The target is a Cro-like protein: MNVAICDIIDHMSTLRDYIKSQPRKSRKEWADCFGISRPYLYGLMEGTRHPSLDVALRIADITEGAVPVMAWPNLAAVIRAATPTRQPRQPKRKAGVA

The starting binder is a nanobody: DVQLVESGGGLVQAGGSLRLSCAASGFDFEDYLMYWGRQAPGKGREWVSFIIVIADIIAYASSVKGRFTISRDNAKNTLYLQMNNLKPEDTALYYCAKLPLYPSPSGGRSWGQGTQVTVSS

Residues are numbered sequentially along each chain, not by an antibody scheme. The site is largely helical, with nonpolar target residues such as Leu57, Pro68, Met70 and Ile79 alongside the acidic Asp61 and Glu64. All structures and binding effects here are computed, not measured. Each design is made from, and compared with, the best one so far, called the template.

If we swap in E30D, does the binder hold onto the target any differently?

Result: Not really; predicted binding is about the same. Neither glutamate nor the shorter aspartate makes steady contact from this CDR1 position. The pose shifts and binder Trp47 gains a hydrogen bond to target Asp54, but the template stays unchanged.

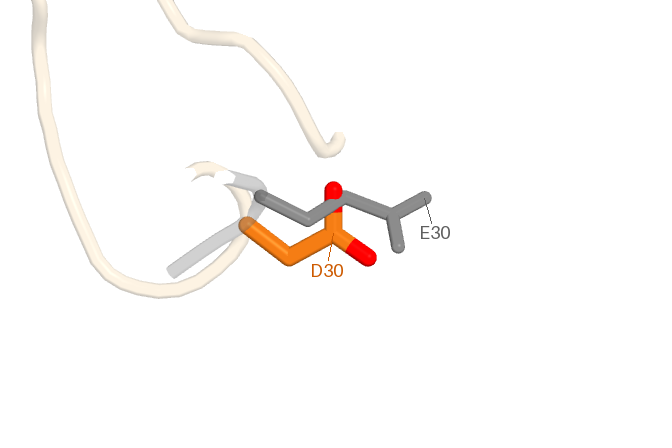
E30D, with the old binder laid onto the new pose, the old side chain gray and the new one orange; target residues, blue in close-ups, are too distant to draw here. Throughout, dashed lines are the polar contacts of just the one model drawn; a bond that most other predictions lack is treated as absent in the text.

Should I57L with P100A be considered a gain-of-binding design?

Result: No, it is predicted to lose binding. In CDR2, Ile57 rests against target Ile79 and Ala82, whereas leucine only grazes Ile79. In CDR3, alanine gives up proline's fit against target Gly65 and just brushes Pro68. Looser packing at either position may outweigh the shifted pose's new salt bridge between binder Glu30 and target Arg89.

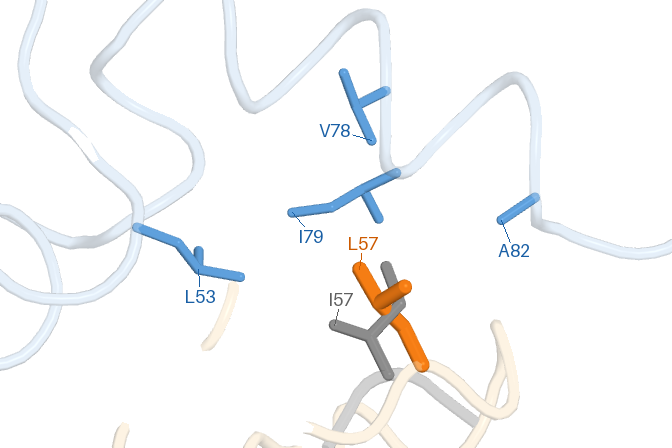
I57L beside target Leu53, Val78, Ile79 and Ala82.

For R109P, in which direction does binding change, if at all?

Result: Downward; predicted binding deteriorates. Arg109 in CDR3 forms salt bridges with target Asp61 and Glu64 and hydrogen bonds to their backbones. Proline, with no charge or backbone NH, only leans on Glu64. Binder Arg45 reaches target Asp61 as the pose shifts, apparently without making up the loss.

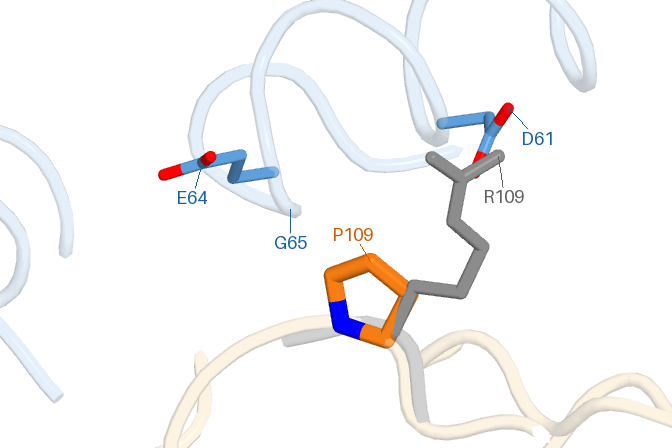
R109P near target Asp61, Glu64 and Gly65, with the old binder laid onto the new pose.

Would ordering I54V with I57P give me a better binder than I have now?

Result: No, a worse binder is predicted. In CDR2, the smaller Val54 loses contact with target Thr83, while Pro57 meets target Leu53 and Ile79 but leaves Ala82. The pose shifts, and binder Leu101 loses its backbone hydrogen bond with target Met70. Either mutation could be responsible.

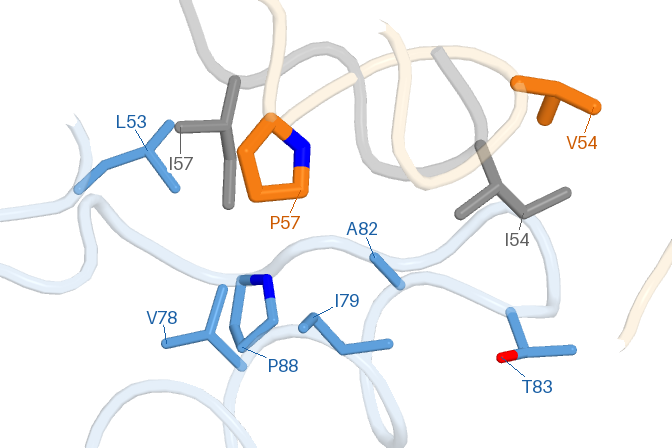
I54V and I57P among target residues including Leu53, Ile79, Ala82 and Thr83.

Is D56N with A59R likely to make the binder stickier?

Result: Yes, it is predicted to be stickier, and it becomes the template. In CDR2, Ala59 hardly reaches target Leu57. In a shifted pose, the long, positive arginine lies against target Leu53 and forms a salt bridge with Asp54. Binder position 56 makes no steady contact before or after, so arginine offers the likelier explanation, though this pair cannot separate them.

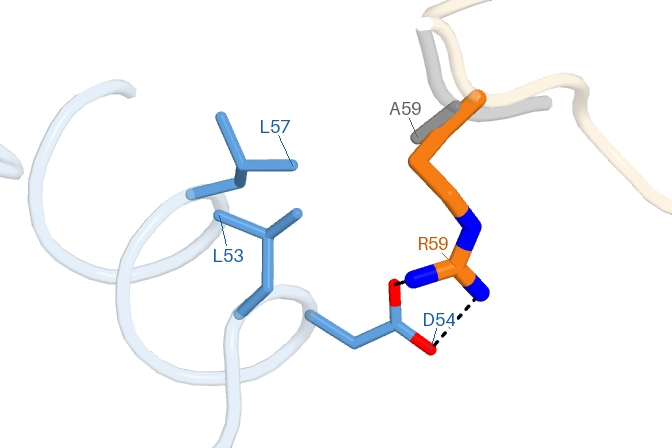
A59R beside target Leu53, Asp54 and Leu57.

If we swap in P103V, does the binder's hold change?

Result: Not really; the modelled hold is much as before, and the template stays. Pro103 in CDR3 sits against target Pro68, Met70 and Ala71. Valine, similarly small and nonpolar, loses Met70 but keeps the others, which seems sufficient.

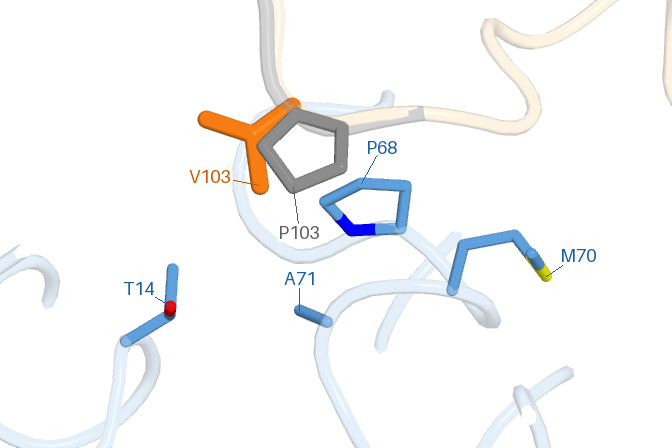
P103V with target Thr14, Pro68, Met70 and Ala71.

Should L99V be considered a gain-of-binding mutation?

Result: No, it loses predicted binding. Leu99 in CDR3 spans target Ala60 and Glu64, but valine reaches only Ala60. The lost reach probably matters, even though the shifted pose brings binder Trp47 against target Leu57 and binder Arg109 against target Asp61.

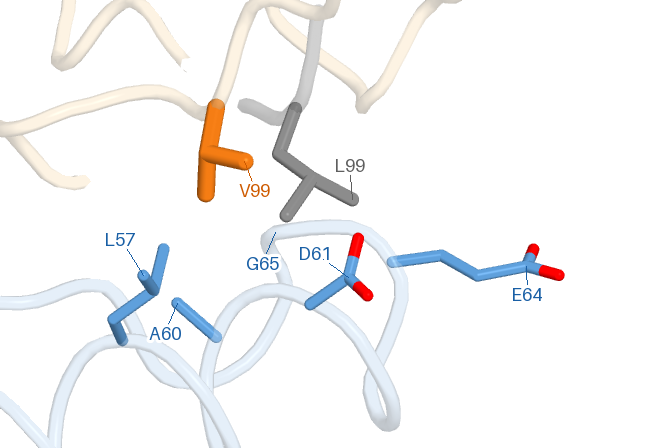
L99V among target residues including Ala60, Asp61 and Glu64.

For I54F with R109L, which way does binding move, if at all?

Result: Sharply downward in the prediction. The mutations put a bulky ring where binder Ile54 meets target Thr83 and remove the charge that pairs with target Asp61 and Glu64. No reliable pose emerges, so new contacts cannot explain the drop or divide the blame.

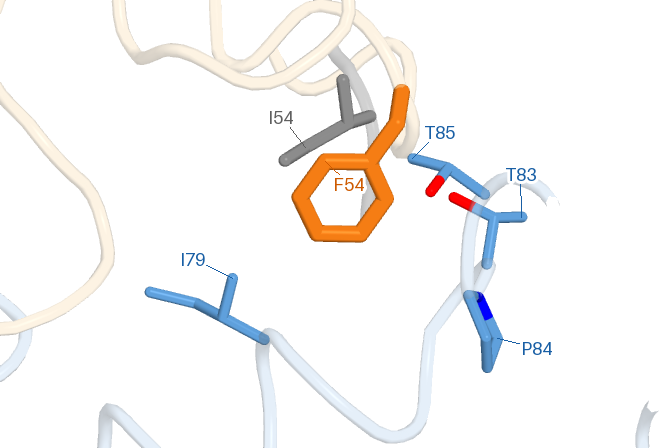
I54F with target Ile79, Thr83, Pro84 and Thr85.

Would ordering R109Q give me a better binder?

Result: No, a worse one is expected. Glutamine still hydrogen bonds to target Asp61 and touches Glu64, but arginine's salt bridges and its backbone bond with Glu64 are gone. This suggests that the acidic patch prefers a positive partner to a merely polar one.

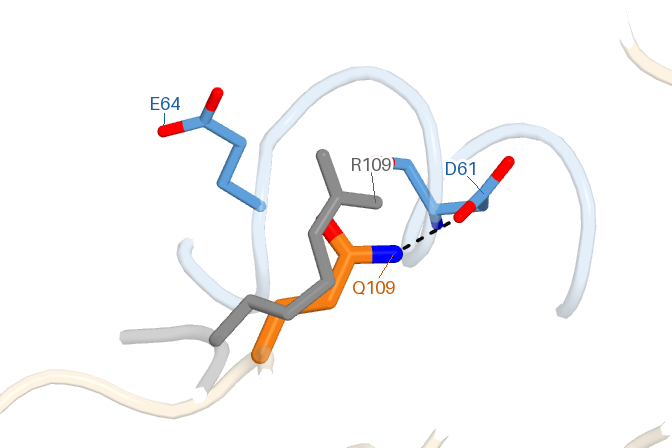
R109Q beside target Asp61 and Glu64.

Is L33Y with R109H likely to make the binder stickier?

Result: No, it is predicted to be far less sticky. Leu33 in CDR1 normally rests on target Leu57, where tyrosine may be too large. Histidine, short and mostly neutral, may replace arginine poorly at target Asp61 and Glu64. Both ideas are tentative, since the binder cannot be placed with confidence.

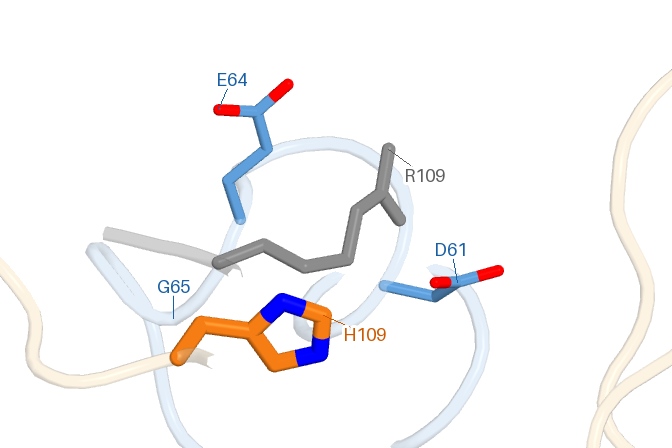
R109H with target Asp61, Glu64 and Gly65.

If we swap in Y35K, does the binder hold on any differently?

Result: Yes, it is predicted to hold on better, and it becomes the template. Tyr35 in CDR1 hydrogen bonds to target Asp61; lysine lies against that residue and forms a salt bridge. Binder Phe50 also settles against Asp61. The charge pairing appears to outweigh the packing that binder Ile57, Arg59 and Leu99 lose with target Ala82, Leu53 and Ala60, respectively.

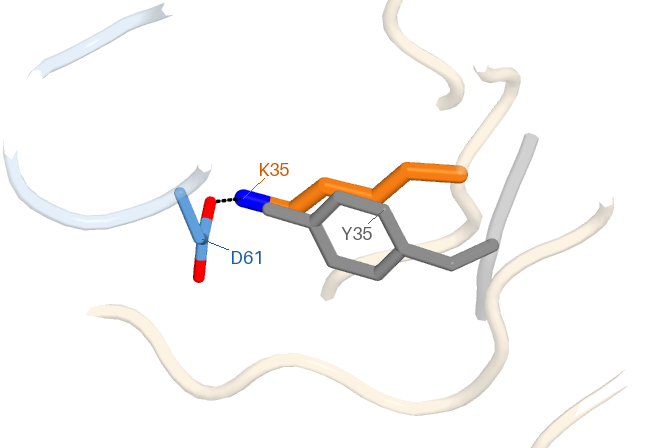
Y35K beside target Asp61.

On this template, should R109P be considered a gain-of-binding mutation?

Result: Yes, it gains predicted binding and is carried forward. By now binder Arg109 engages only target Glu64. Proline gives up that salt bridge but keeps the packing, and binder framework residue Trp111 joins it against Glu64. The same mutation hurt earlier; plausibly, with binder Lys35 now pairing with target Asp61, the arginine has become dispensable.

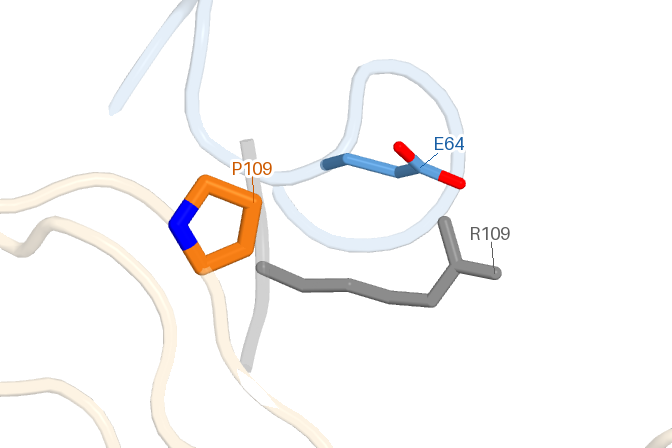
R109P beside target Glu64, with the old binder laid onto the new pose.

For F27L with P100T, what is the direction of any change?

Result: Downward; computed binding deteriorates. Position 27 in CDR1 has no steady contact either way, while binder Thr100 keeps target Gly65 and adds Pro68. However, binder Asp28 and Asp31 lose the salt bridges they make with target Arg89 in the template. Either mutation might disturb the loop shapes that position them.

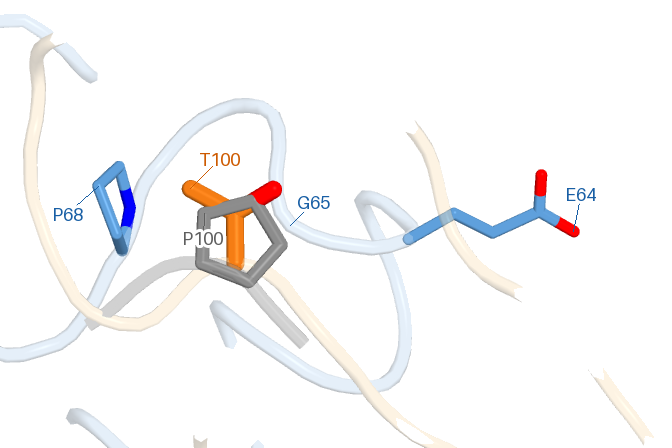
P100T with target Glu64, Gly65 and Pro68.

Would ordering F50V give me a better binder?

Result: No, the prediction is a worse binder. The ring of Phe50 in CDR2 covers target Leu57 and Asp61. Valine keeps only Leu57 and is probably too small to fill the space.

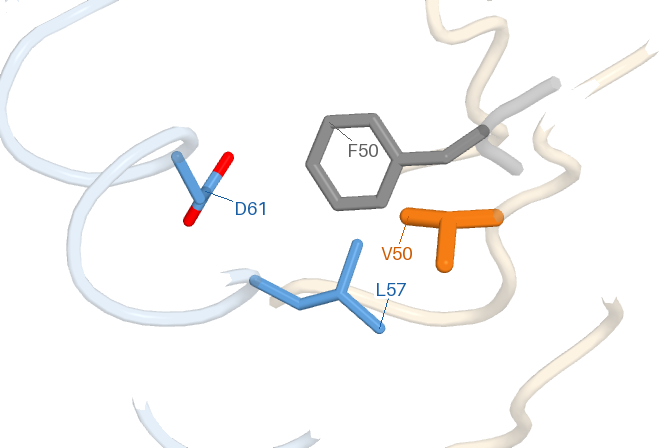
F50V beside target Leu57 and Asp61.

Is F50H with Y102I likely to make the binder stickier?

Result: No, it is expected to be less sticky. Binder His50 keeps contact with target Leu57 and Asp61 and adds a hydrogen bond to Asp61. In CDR3, Ile102 touches target Met70 as tyrosine does. The contacts do not explain the loss, though a more polar ring may suit Leu57 less well.

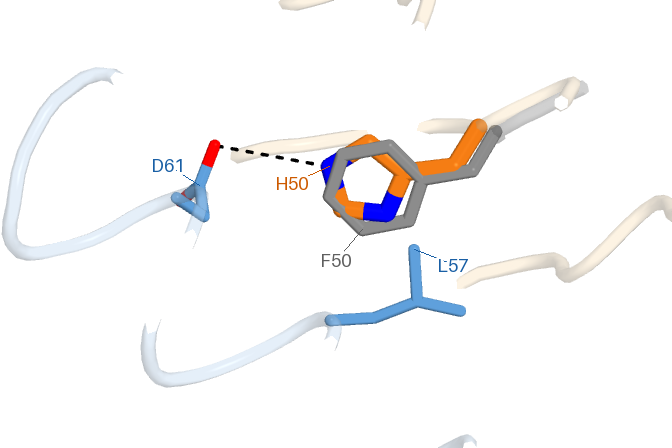
F50H beside target Leu57 and Asp61.

If we swap in I57W, does the hold change?

Result: Yes, the modelled hold weakens. Binder Ile57 now only skims target Leu53 and Ile79, and tryptophan presses on Leu53. Meanwhile binder Ala55 leaves target Ala82, and binder Asp31 loses its salt bridge to target Arg89. The large ring may gain local contact at the expense of the wider fit.

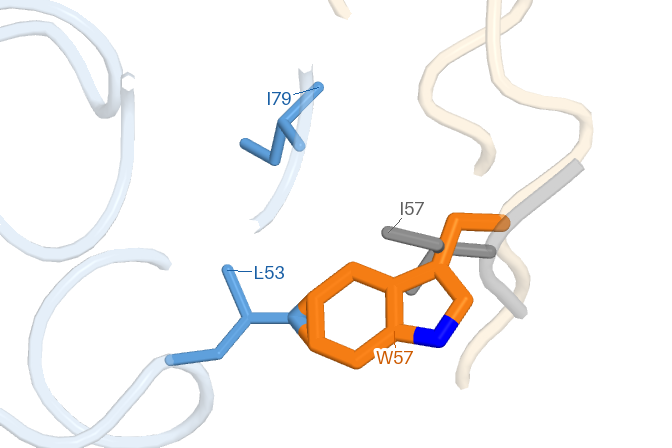
I57W with target Leu53 and Ile79.

Should R59A with P109R be considered a gain-of-binding design?

Result: No, restoring these starting residues loses predicted binding. Binder Ala59 cannot form the salt bridge with target Asp54 and scarcely reaches Leu57. Binder Arg109 regains its salt bridge with target Glu64, but binder Trp111 leaves that residue, and binder Asp28 and Asp31 lose their pairing with target Arg89. Both reversions may contribute.

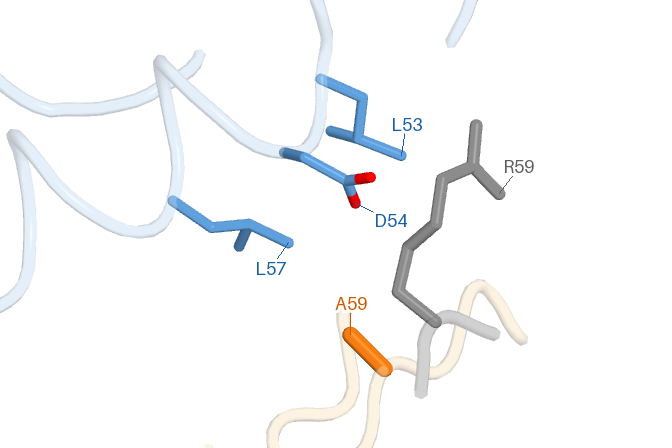
R59A beside target Leu53, Asp54 and Leu57.

For Y102V, which way does binding move, if at all?

Result: No clear change is predicted, and the template stays. The pose shifts, but valine in CDR3 still rests on target Met70, suggesting that this contact needs neither tyrosine's ring nor its hydroxyl.

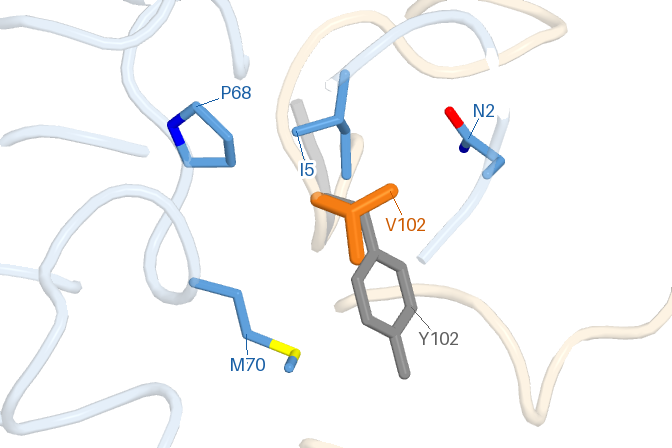
Y102V near target Asn2, Ile5, Pro68 and Met70, with the old binder laid onto the new pose.

The best design overall carries Y35K, D56N, A59R and R109P. It is predicted to bind far better than the start, with a confidently modelled interface.

Its sequence is: DVQLVESGGGLVQAGGSLRLSCAASGFDFEDYLMKWGRQAPGKGREWVSFIIVIANIIRYASSVKGRFTISRDNAKNTLYLQMNNLKPEDTALYYCAKLPLYPSPSGGPSWGQGTQVTVSS

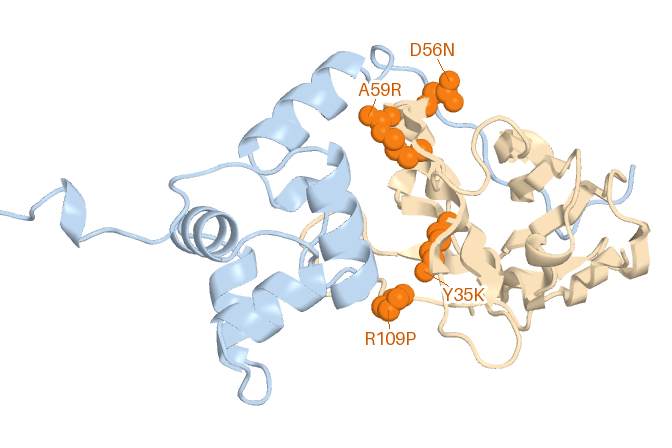
The final complex, with the target pale blue, the binder pale orange and side chains that differ from the start as orange spheres.

What does this target want from a binder?

The predictions favor positive side chains facing its acidic helix: binder Lys35 at target Asp61, and binder Arg59 at target Asp54. Binder position 109 does best as arginine until Lys35 is present, when proline does better, with binder Trp111 beside target Glu64. Elsewhere, the acidic binder residues Asp28 and Asp31 pair with target Arg89.

Around these charges, the predictions favor well-fitted nonpolar side chains: phenylalanine at binder position 50 over target Leu57 and Asp61, and leucine at 99 against target Glu64. The best design also keeps binder Leu33 on target Leu57, binder Ile52, Ile54 and Ala55 along target Ile79 to Thr83, and binder Leu101 backbone-bonded to target Met70. Binder positions 102 and 103 each tolerate valine.

They disfavor shrinking binder position 50 or 99 to valine, placing tryptophan at 57, and removing Arg109 before Lys35 is in place. Paired mutations involving binder Leu33, Ile54, Ile57 or Pro100 also fare worse, although their individual effects remain unresolved.